Q: One aspartate on a helix of the target, a gene transfer agent protein from Rhodobacterales, lies under much of a nanobody's second binding loop. Here are the two chains, each numbered sequentially from its first residue.
Target: MSASEEVQNLIQTTLRADAEVGSIVGDRIYDQAPPGTSRIYPDITFGPSDYAPENLQCLTSREETFQLDCWTRDHGRLASCRVLVDAVKDALHNADLSLSTNALVLIQVEQVRVFRDPDGLTGHGVIQVTASVEEAA
Starting nanobody: QVQLVESGGGLVQAEGSLRLSCLVSGDIIENSGTGWYRQAPGKQREFVARIGSLGSIYYADSVRGRFTISKDNSKKTLYLQMGSLQPEDTAVYYCRLRFRKVYWGQGTQVTVSS

Structure prediction before any mutation:
């Protein structure tokens, strides 16, 4: 399992286990959301992810970047999306977490944005998460 | 170690008011998720109110409109202003803080007599 896969799995299990996030989305945290007629809001999806080689001199270390998308429907109101985004940030930012194979050095929420989708009905929260990982030798 | 010290509980008559305080050790309250939970005898601990680290505020339906959560970062204190108290609000109230992990206070008893 790659470091990227291990970190994504950690994020998913952490959010599913968090009482405050779980009270909002339950287990609805997806790599790919179900099709529209099967989709239940609110939910969280994984968006684009990046791998950036920041320490080529340090062969055992790298930084992983993930986007999380929080989706709400509250008649176009954004307050419920801000509550969900805040709960997700609180569950992950500087959280004391562990990976099984690699060593998690740090996990941080770098940026949060909340806006309304073009349909005028869906709140969309974008959360950028960065994990610093030491790979096993 | 993070310490949470609650105060302000006590006995109050129905329709009365109380203000709970939670003093947070260290300089961490500003960047922490904060909240209040309560546990009545024979029941599970239940959510009352929270302020997320980004400032969002959320209340349980049973207290919305009667309780107000707030915090003062300079005094390192989380507050719960409780109004229109009813006997059903009788419980031990716990301060909860999320900073890297979850911390709980010792609890303060609130008793509402009819």
That aspartate is the target's Asp86. What meets it, and what else holds the starting design in place?

A: No laboratory measurements stand behind any of this: structures and binding effects alike are computed predictions. In the model, Asp86 shares hydrogen bonds with the nanobody's backbone at Ser53, Leu54, Gly55 and Ser56, and with the side chain of Ser56. Leu54 also rests against the target's Lys89 and Val112. Nearby, the nanobody's Arg50 and Arg96 form salt bridges with the target's Glu20, Arg98 forms one with Asp18, and Tyr58 lies against Val83.

Q: Take a variant of CDR2, the second binding loop, with tyrosine in place of Gly52, glutamine in place of Ser53 and tyrosine in place of Leu54. Do these edits reduce the nanobody's affinity for the target?

A: Yes, predicted affinity seems to fall, and by a large margin, so the starting design remains the best design so far. Gly52 only grazes the target's Asp86 and Asp90, but Ser53 hydrogen-bonds to Asp86, Lys89 and Asp90, and Leu54 sits on Asp86, Lys89 and Val112. With the edits, the model finds no reliable placement. Two bulky tyrosines may be too large for this close-fitting loop, though the three edits can't be separated.

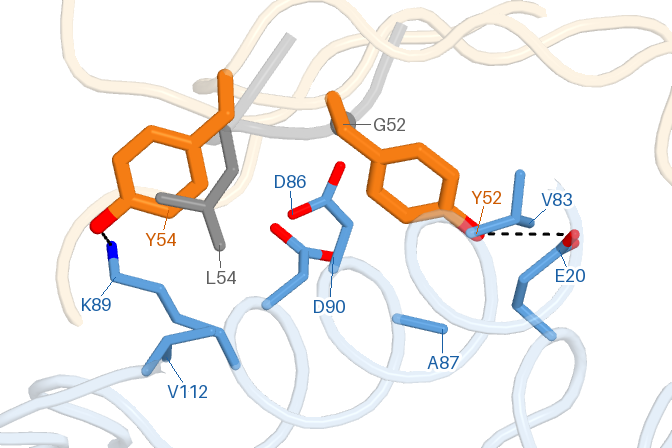
Tyrosine in place of Gly52 and Leu54, with old side chains gray, new ones orange and the target's Glu20, Val83, Asp86, Ala87, Lys89, Asp90 and Val112 blue. These views use one predicted model apiece and draw its polar contacts as dashes; the text counts only contacts that most of the models share.

Q: May I ask whether the variant with aspartate in place of Arg50, lysine in place of Leu54 and threonine in place of Arg96 binds the target less or more avidly than the best design so far?

A: Far less avidly, according to the prediction, and the starting design stays in front. Arg50 and Arg96 both pair with the target's Glu20, while Leu54 covers Asp86, Lys89 and Val112. None of the replacements has a dependable modelled position. A likely factor is charge: both arginines facing Glu20 are gone, and one has become an acid. How much each edit contributes is unknown.

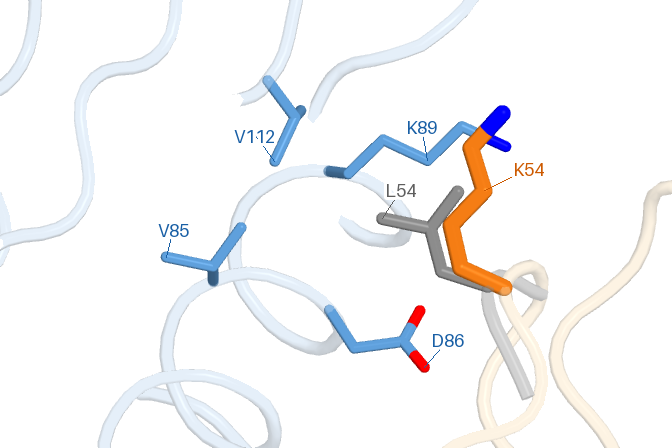
Lysine in place of Leu54, with the variant laid onto the earlier design's pose and the target's Val85, Asp86, Lys89 and Val112 drawn.

Q: The next variant has alanine in place of Ser32, threonine in place of Ser56 and leucine in place of Tyr58. Should I expect these edits to boost binding?

A: Yes, a boost is predicted, and this variant becomes the best design so far. Residue 32, in CDR1, has no steady contact with the target before or after. Thr56 keeps the hydrogen bonds of Ser56 to Asp86 and adds contact with Arg82. Leu58 reaches Glu20 and Ile24 as well as Val83, which was all Tyr58 touched. The nanobody's Phe47 also settles against Glu20, and Arg50 gains a salt bridge with Asp86. The wider nonpolar contact probably helps, but the gain belongs to the three edits together.

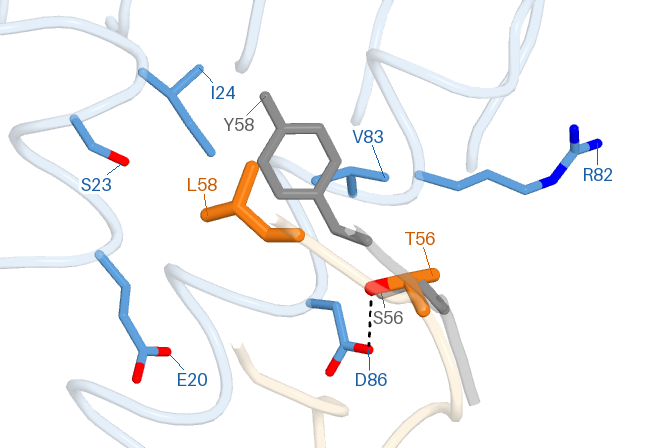
Threonine in place of Ser56 and leucine in place of Tyr58, near the target's Glu20, Ser23, Ile24, Arg82, Val83 and Asp86.

Q: Now a single edit to that design: proline in place of Ser53. Does it reduce the nanobody's affinity for the target?

A: Yes, affinity is predicted to drop sharply, and the edit is not kept. Ser53 hydrogen-bonds through its backbone to the target's Asp86 and Asp90, and through its side chain to Lys89 and Asp90. Pro53 still touches Lys89 and Asp90 but makes none of those bonds. A new salt bridge from Arg96 to Asp90 does not make up for them. Proline's side chain has no polar group to offer, which probably matters here.

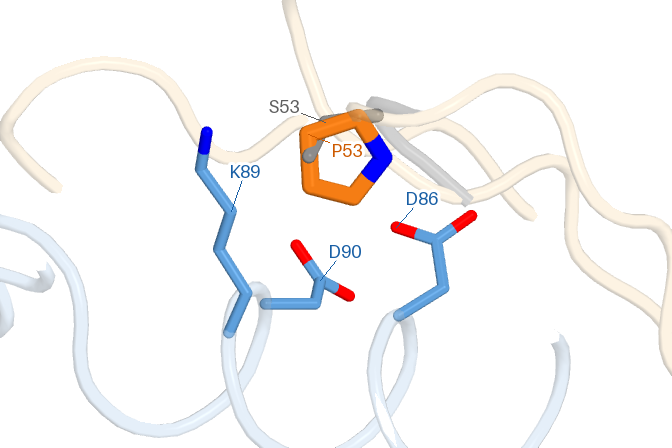
Proline in place of Ser53, with the target's Asp86, Lys89 and Asp90 drawn.

Q: May I ask whether alanine in place of Gly52, arginine in place of Ser53 and phenylalanine in place of Arg98 make the nanobody bind the target less or more avidly than the best design so far?

A: Less avidly, in the prediction, so that design stands. The nanobody is modelled in a different place altogether. Arg53 now meets the target's Thr60 and Glu134, and Phe98 lies against Asn102, Ala103 and the chain's end. Before, Arg98 formed salt bridges with Asp18 and Glu20 and hydrogen-bonded to the backbone of Asp90. Losing its positive charge may loosen the hold on the acidic site, but three edits changed at once.

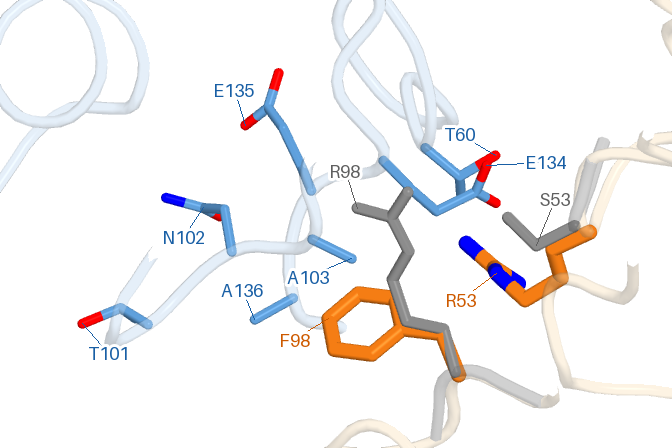
Phenylalanine in place of Arg98 and arginine in place of Ser53, with the old binder laid onto the new pose and the target's Thr60, Thr101, Asn102, Ala103, Glu134, Glu135 and Ala136 drawn.

Q: What about serine in place of Glu30, in CDR1, together with isoleucine in place of Val102, in CDR3? Should I expect these edits to boost binding?

A: No, expect about the same predicted binding, and the best design so far is unchanged. Neither position has a steady contact with the target, before or after. That fits the flat result: the edits appear to lie outside the working interface.

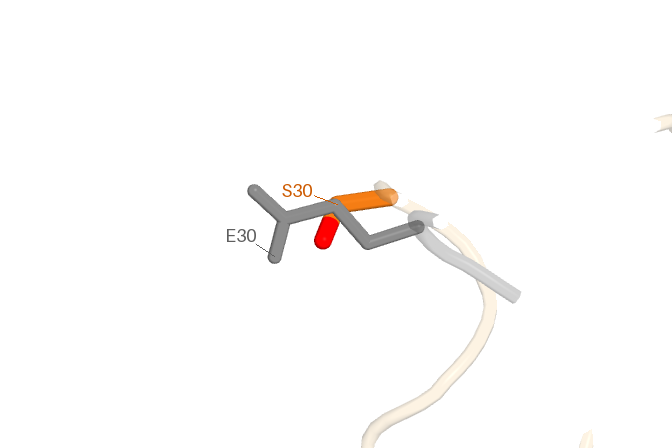
Serine in place of Glu30, with no target residue close enough to be drawn.

Q: Consider a lone edit, alanine in place of Gly52. Does it reduce the nanobody's affinity for the target?

A: Yes, predicted affinity seems to decrease greatly, and Gly52 is retained. Gly52 makes only glancing contact with the target's Asp86 and Asp90, so lost contacts don't explain the size of the effect. With Ala52, the model no longer places the nanobody with any certainty. Perhaps there is little room for a side chain here, even one as small as a methyl group.

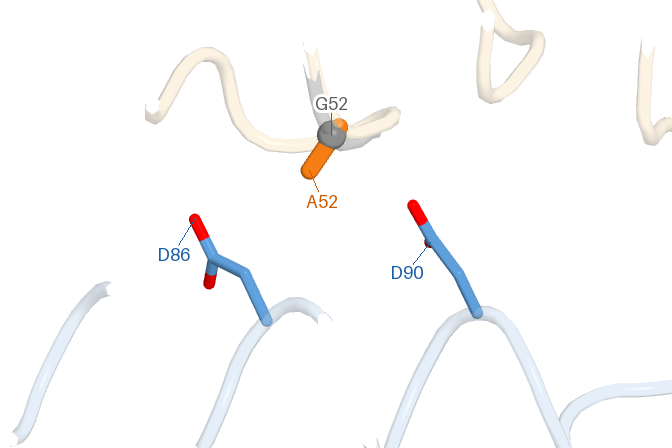
Alanine in place of Gly52, beside the target's Asp86 and Asp90.

Q: May I ask whether the variant with glutamate in place of Ser53 binds the target less or more avidly than the best design so far?

A: Much less avidly, by prediction, so Ser53 stays. Glu53 keeps the backbone hydrogen bond to the target's Asp86 and gains a salt bridge with Lys89. Its hydrogen bonds to Asp90 disappear, however, as does the salt bridge between the nanobody's Arg98 and Asp18. Glutamate now sits near Asp90 with the same negative charge, and that repulsion plausibly outweighs the pairing with Lys89.

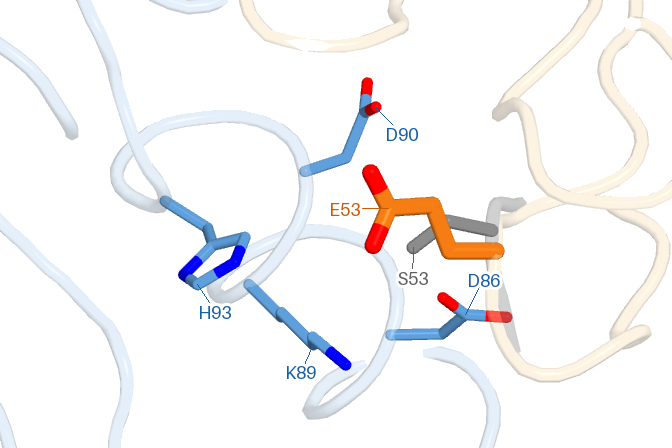
Glutamate in place of Ser53, with the target's Asp86, Lys89, Asp90 and His93 drawn.

Q: Should I expect threonine in place of Leu58 to boost binding?

A: No, expect a steep predicted decline; Leu58 is kept. Leu58 lies against the target's Glu20, Ile24 and Val83, whereas Thr58 just grazes Val83. Around it, Tyr37 loses its hydrogen bond to Glu20, Phe47 loses its contact there, and Arg50 loses its bond to the backbone of Val83. Threonine is smaller and more polar than leucine, so it probably fills this greasy patch poorly.

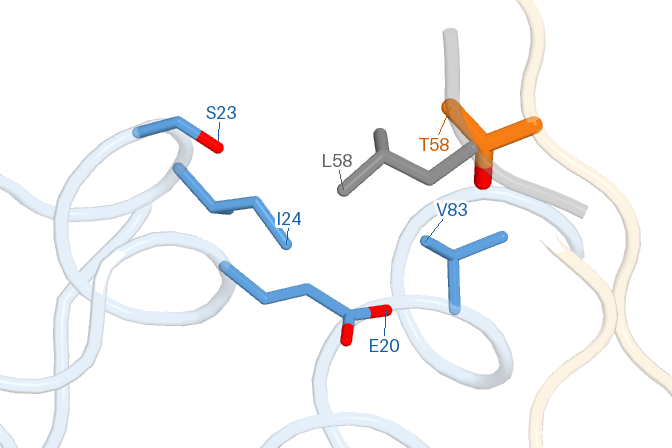
Threonine in place of Leu58, near the target's Glu20, Ser23, Ile24 and Val83.

Q: Next come phenylalanine in place of Ser53 and asparagine in place of Arg100. Do these edits reduce the nanobody's affinity for the target?

A: Yes, affinity is predicted to fall heavily, and neither edit is carried forward. Ser53 brings its hydrogen bonds to Asp86, Lys89 and Asp90, while Arg100 only skims the target's Asn94, Ala95 and Asp96. The variant has no trustworthy modelled pose. Phenylalanine is large and cannot replace serine's side-chain hydrogen bonds, a probable handicap, though the share due to Asn100 is unknown.

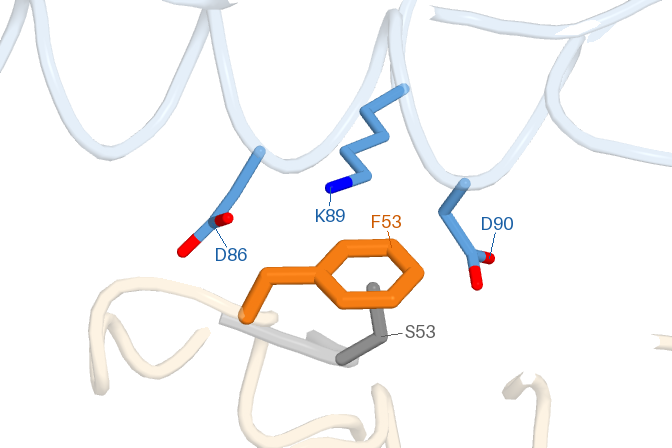
Phenylalanine in place of Ser53, with the target's Asp86, Lys89 and Asp90 drawn.

Q: May I ask whether lysine in place of Arg50, combined with tyrosine in place of Leu54, gives less or more avid binding than the best design so far?

A: Far less avid, the prediction says, and both original residues remain. Arg50 forms salt bridges with the target's Glu20 and Asp86 and bonds to the backbone of Val83; Leu54 covers Asp86 and Lys89. After the edits, the modelled pose is too uncertain to read. Lysine keeps the positive charge, so charge alone may not be enough at 50, but the tyrosine could equally be responsible.

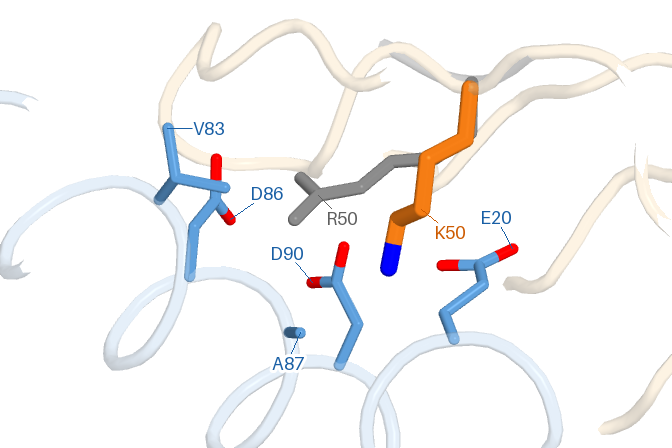
Lysine in place of Arg50, with the variant laid onto the earlier design's pose and the target's Glu20, Val83, Asp86, Ala87 and Asp90 drawn.

Q: Should I expect asparagine in place of Phe99, in CDR3, to boost binding?

A: Yes, a boost is predicted, and this variant becomes the best design so far. Phe99 has no steady contact with the target, and Asn99 merely brushes His93. So slight a contact hardly explains the gain. One possibility is that a polar side chain suits this exposed position better than an aromatic one.

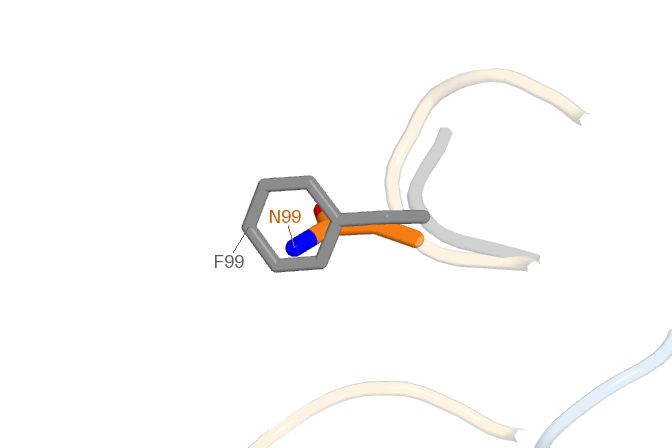
Asparagine in place of Phe99, with no target residue close enough to be drawn.

Q: Building on that, put alanine in place of Gly33 and glycine in place of Arg100. Do these edits reduce the nanobody's affinity for the target?

A: No, predicted affinity seems to increase, and the pair is carried forward as the best design so far. Ala33 sits against the target's Asp90, which Gly33 barely reached. Gly100 still skims the stretch from His93 to Asp96. Tyr37 gains contact with Glu20, while Arg50 gives up its bond to the backbone of Val83. The added methyl group at 33 may help, but the two edits were not tested apart.

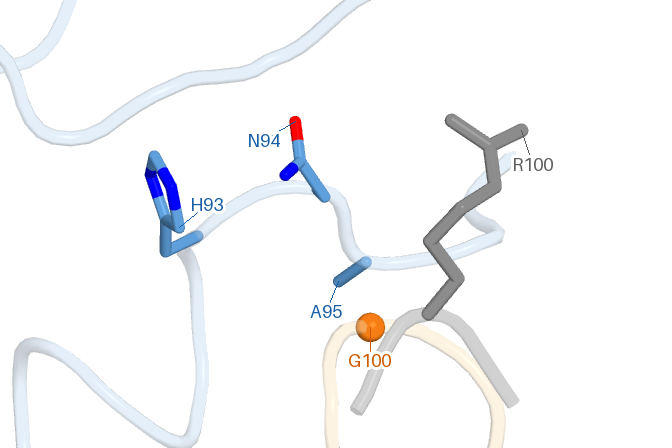
Glycine in place of Arg100, near the target's His93, Asn94 and Ala95.

Q: May I ask whether lysine in place of Gly52, aspartate in place of Leu54 and histidine in place of Arg96 make binding less or more avid than in the best design so far?

A: Much less avid, as predicted, so all three edits are dropped. Leu54 rests on the target's Asp86 and Lys89, and Arg96 holds a salt bridge with Glu20. No confident arrangement replaces them. Aspartate at 54 would bring negative charge towards Asp86, a plausible source of trouble, though the edits came as a set.

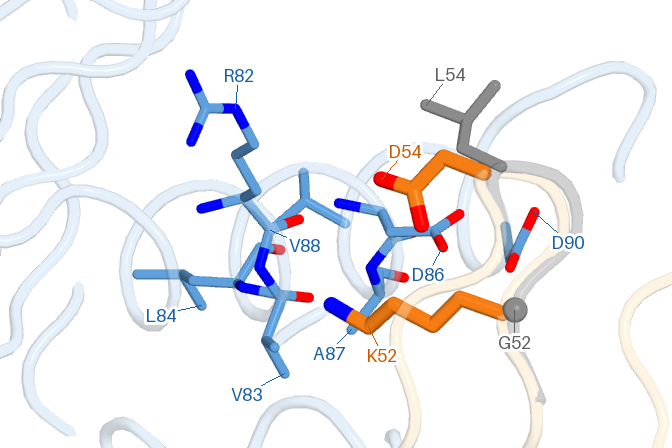
Lysine in place of Gly52 and aspartate in place of Leu54, with the variant laid onto the earlier design's pose and the target's Arg82, Val83, Leu84, Asp86, Ala87, Val88 and Asp90 drawn.

Q: And tryptophan in place of Ser53, leucine in place of Thr56 and glycine in place of Ile57: should I expect these edits to boost binding?

A: No, expect a large predicted decline, with the best design so far unchanged. Ser53 and Thr56 both hydrogen-bond to the target's Asp86 through backbone and side chain respectively, among other contacts, while Ile57 only grazes Val83. The variant's pose can't be modelled with confidence. Tryptophan and leucine lack the hydroxyls they replace, which may cost polar contacts, but no single edit can be blamed.

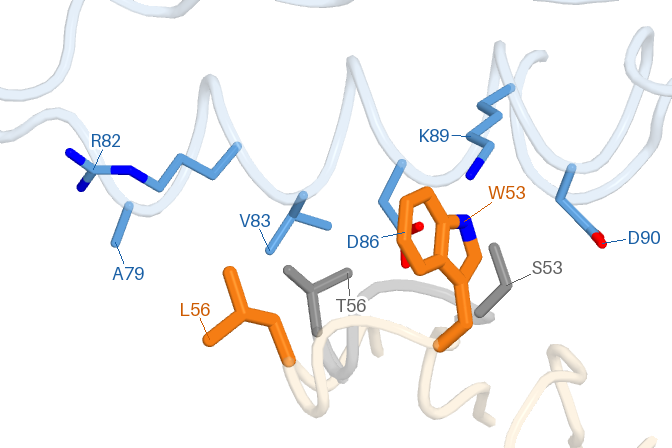
Tryptophan in place of Ser53 and leucine in place of Thr56, with the target's Ala79, Arg82, Val83, Asp86, Lys89 and Asp90 drawn.

Q: Which design is the overall best?

A: The one with Ala32, Ala33, Thr56, Leu58, Asn99 and Gly100. It is predicted to bind far better than the starting design, with a confidently modelled interface.
Final nanobody: QVQLVESGGGLVQAEGSLRLSCLVSGDIIENAATGWYRQAPGKQREFVARIGSLGTILYADSVRGRFTISKDNSKKTLYLQMGSLQPEDTAVYYCRLRNGKVYWGQGTQVTVSS

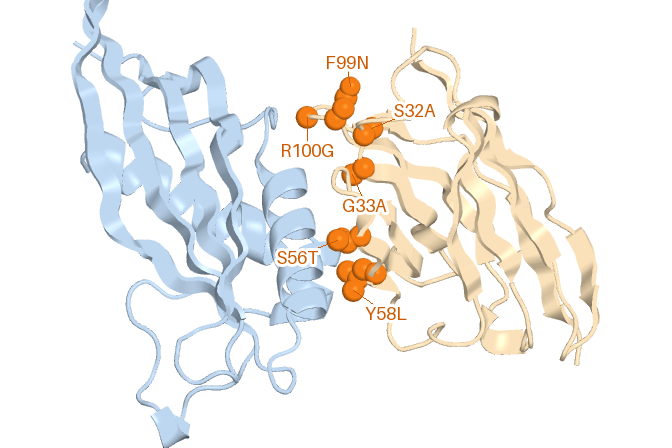
The whole final complex, with the target pale blue, the binder pale orange and the side chains that differ from the start shown as orange spheres.

Q: So what does this target want from a binder?

A: The predictions favor a compact CDR2 against the helix that carries Asp86 and Asp90. Position 53 wants a small, polar serine: proline and glutamate each fail alone, and bulkier residues fail in company. Position 52 wants glycine, since even alanine alone is costly. Position 58 wants a nonpolar side chain such as leucine, over Ile24 and Val83; threonine alone loses much. Threonine serves well at 56, where it keeps the bonds to Asp86.

The target's Asp18, Glu20 and Asp90 favor arginines at 50, 96 and 98, and Leu54 looks worth keeping. Every change at those four positions came with others, so that advice is less certain. At the edge, asparagine at 99 helps by itself, while alanine at 33 and glycine at 100 help as a pair. Above all, avoid bulk or negative charge in the CDR2 loop facing Asp86 and Asp90.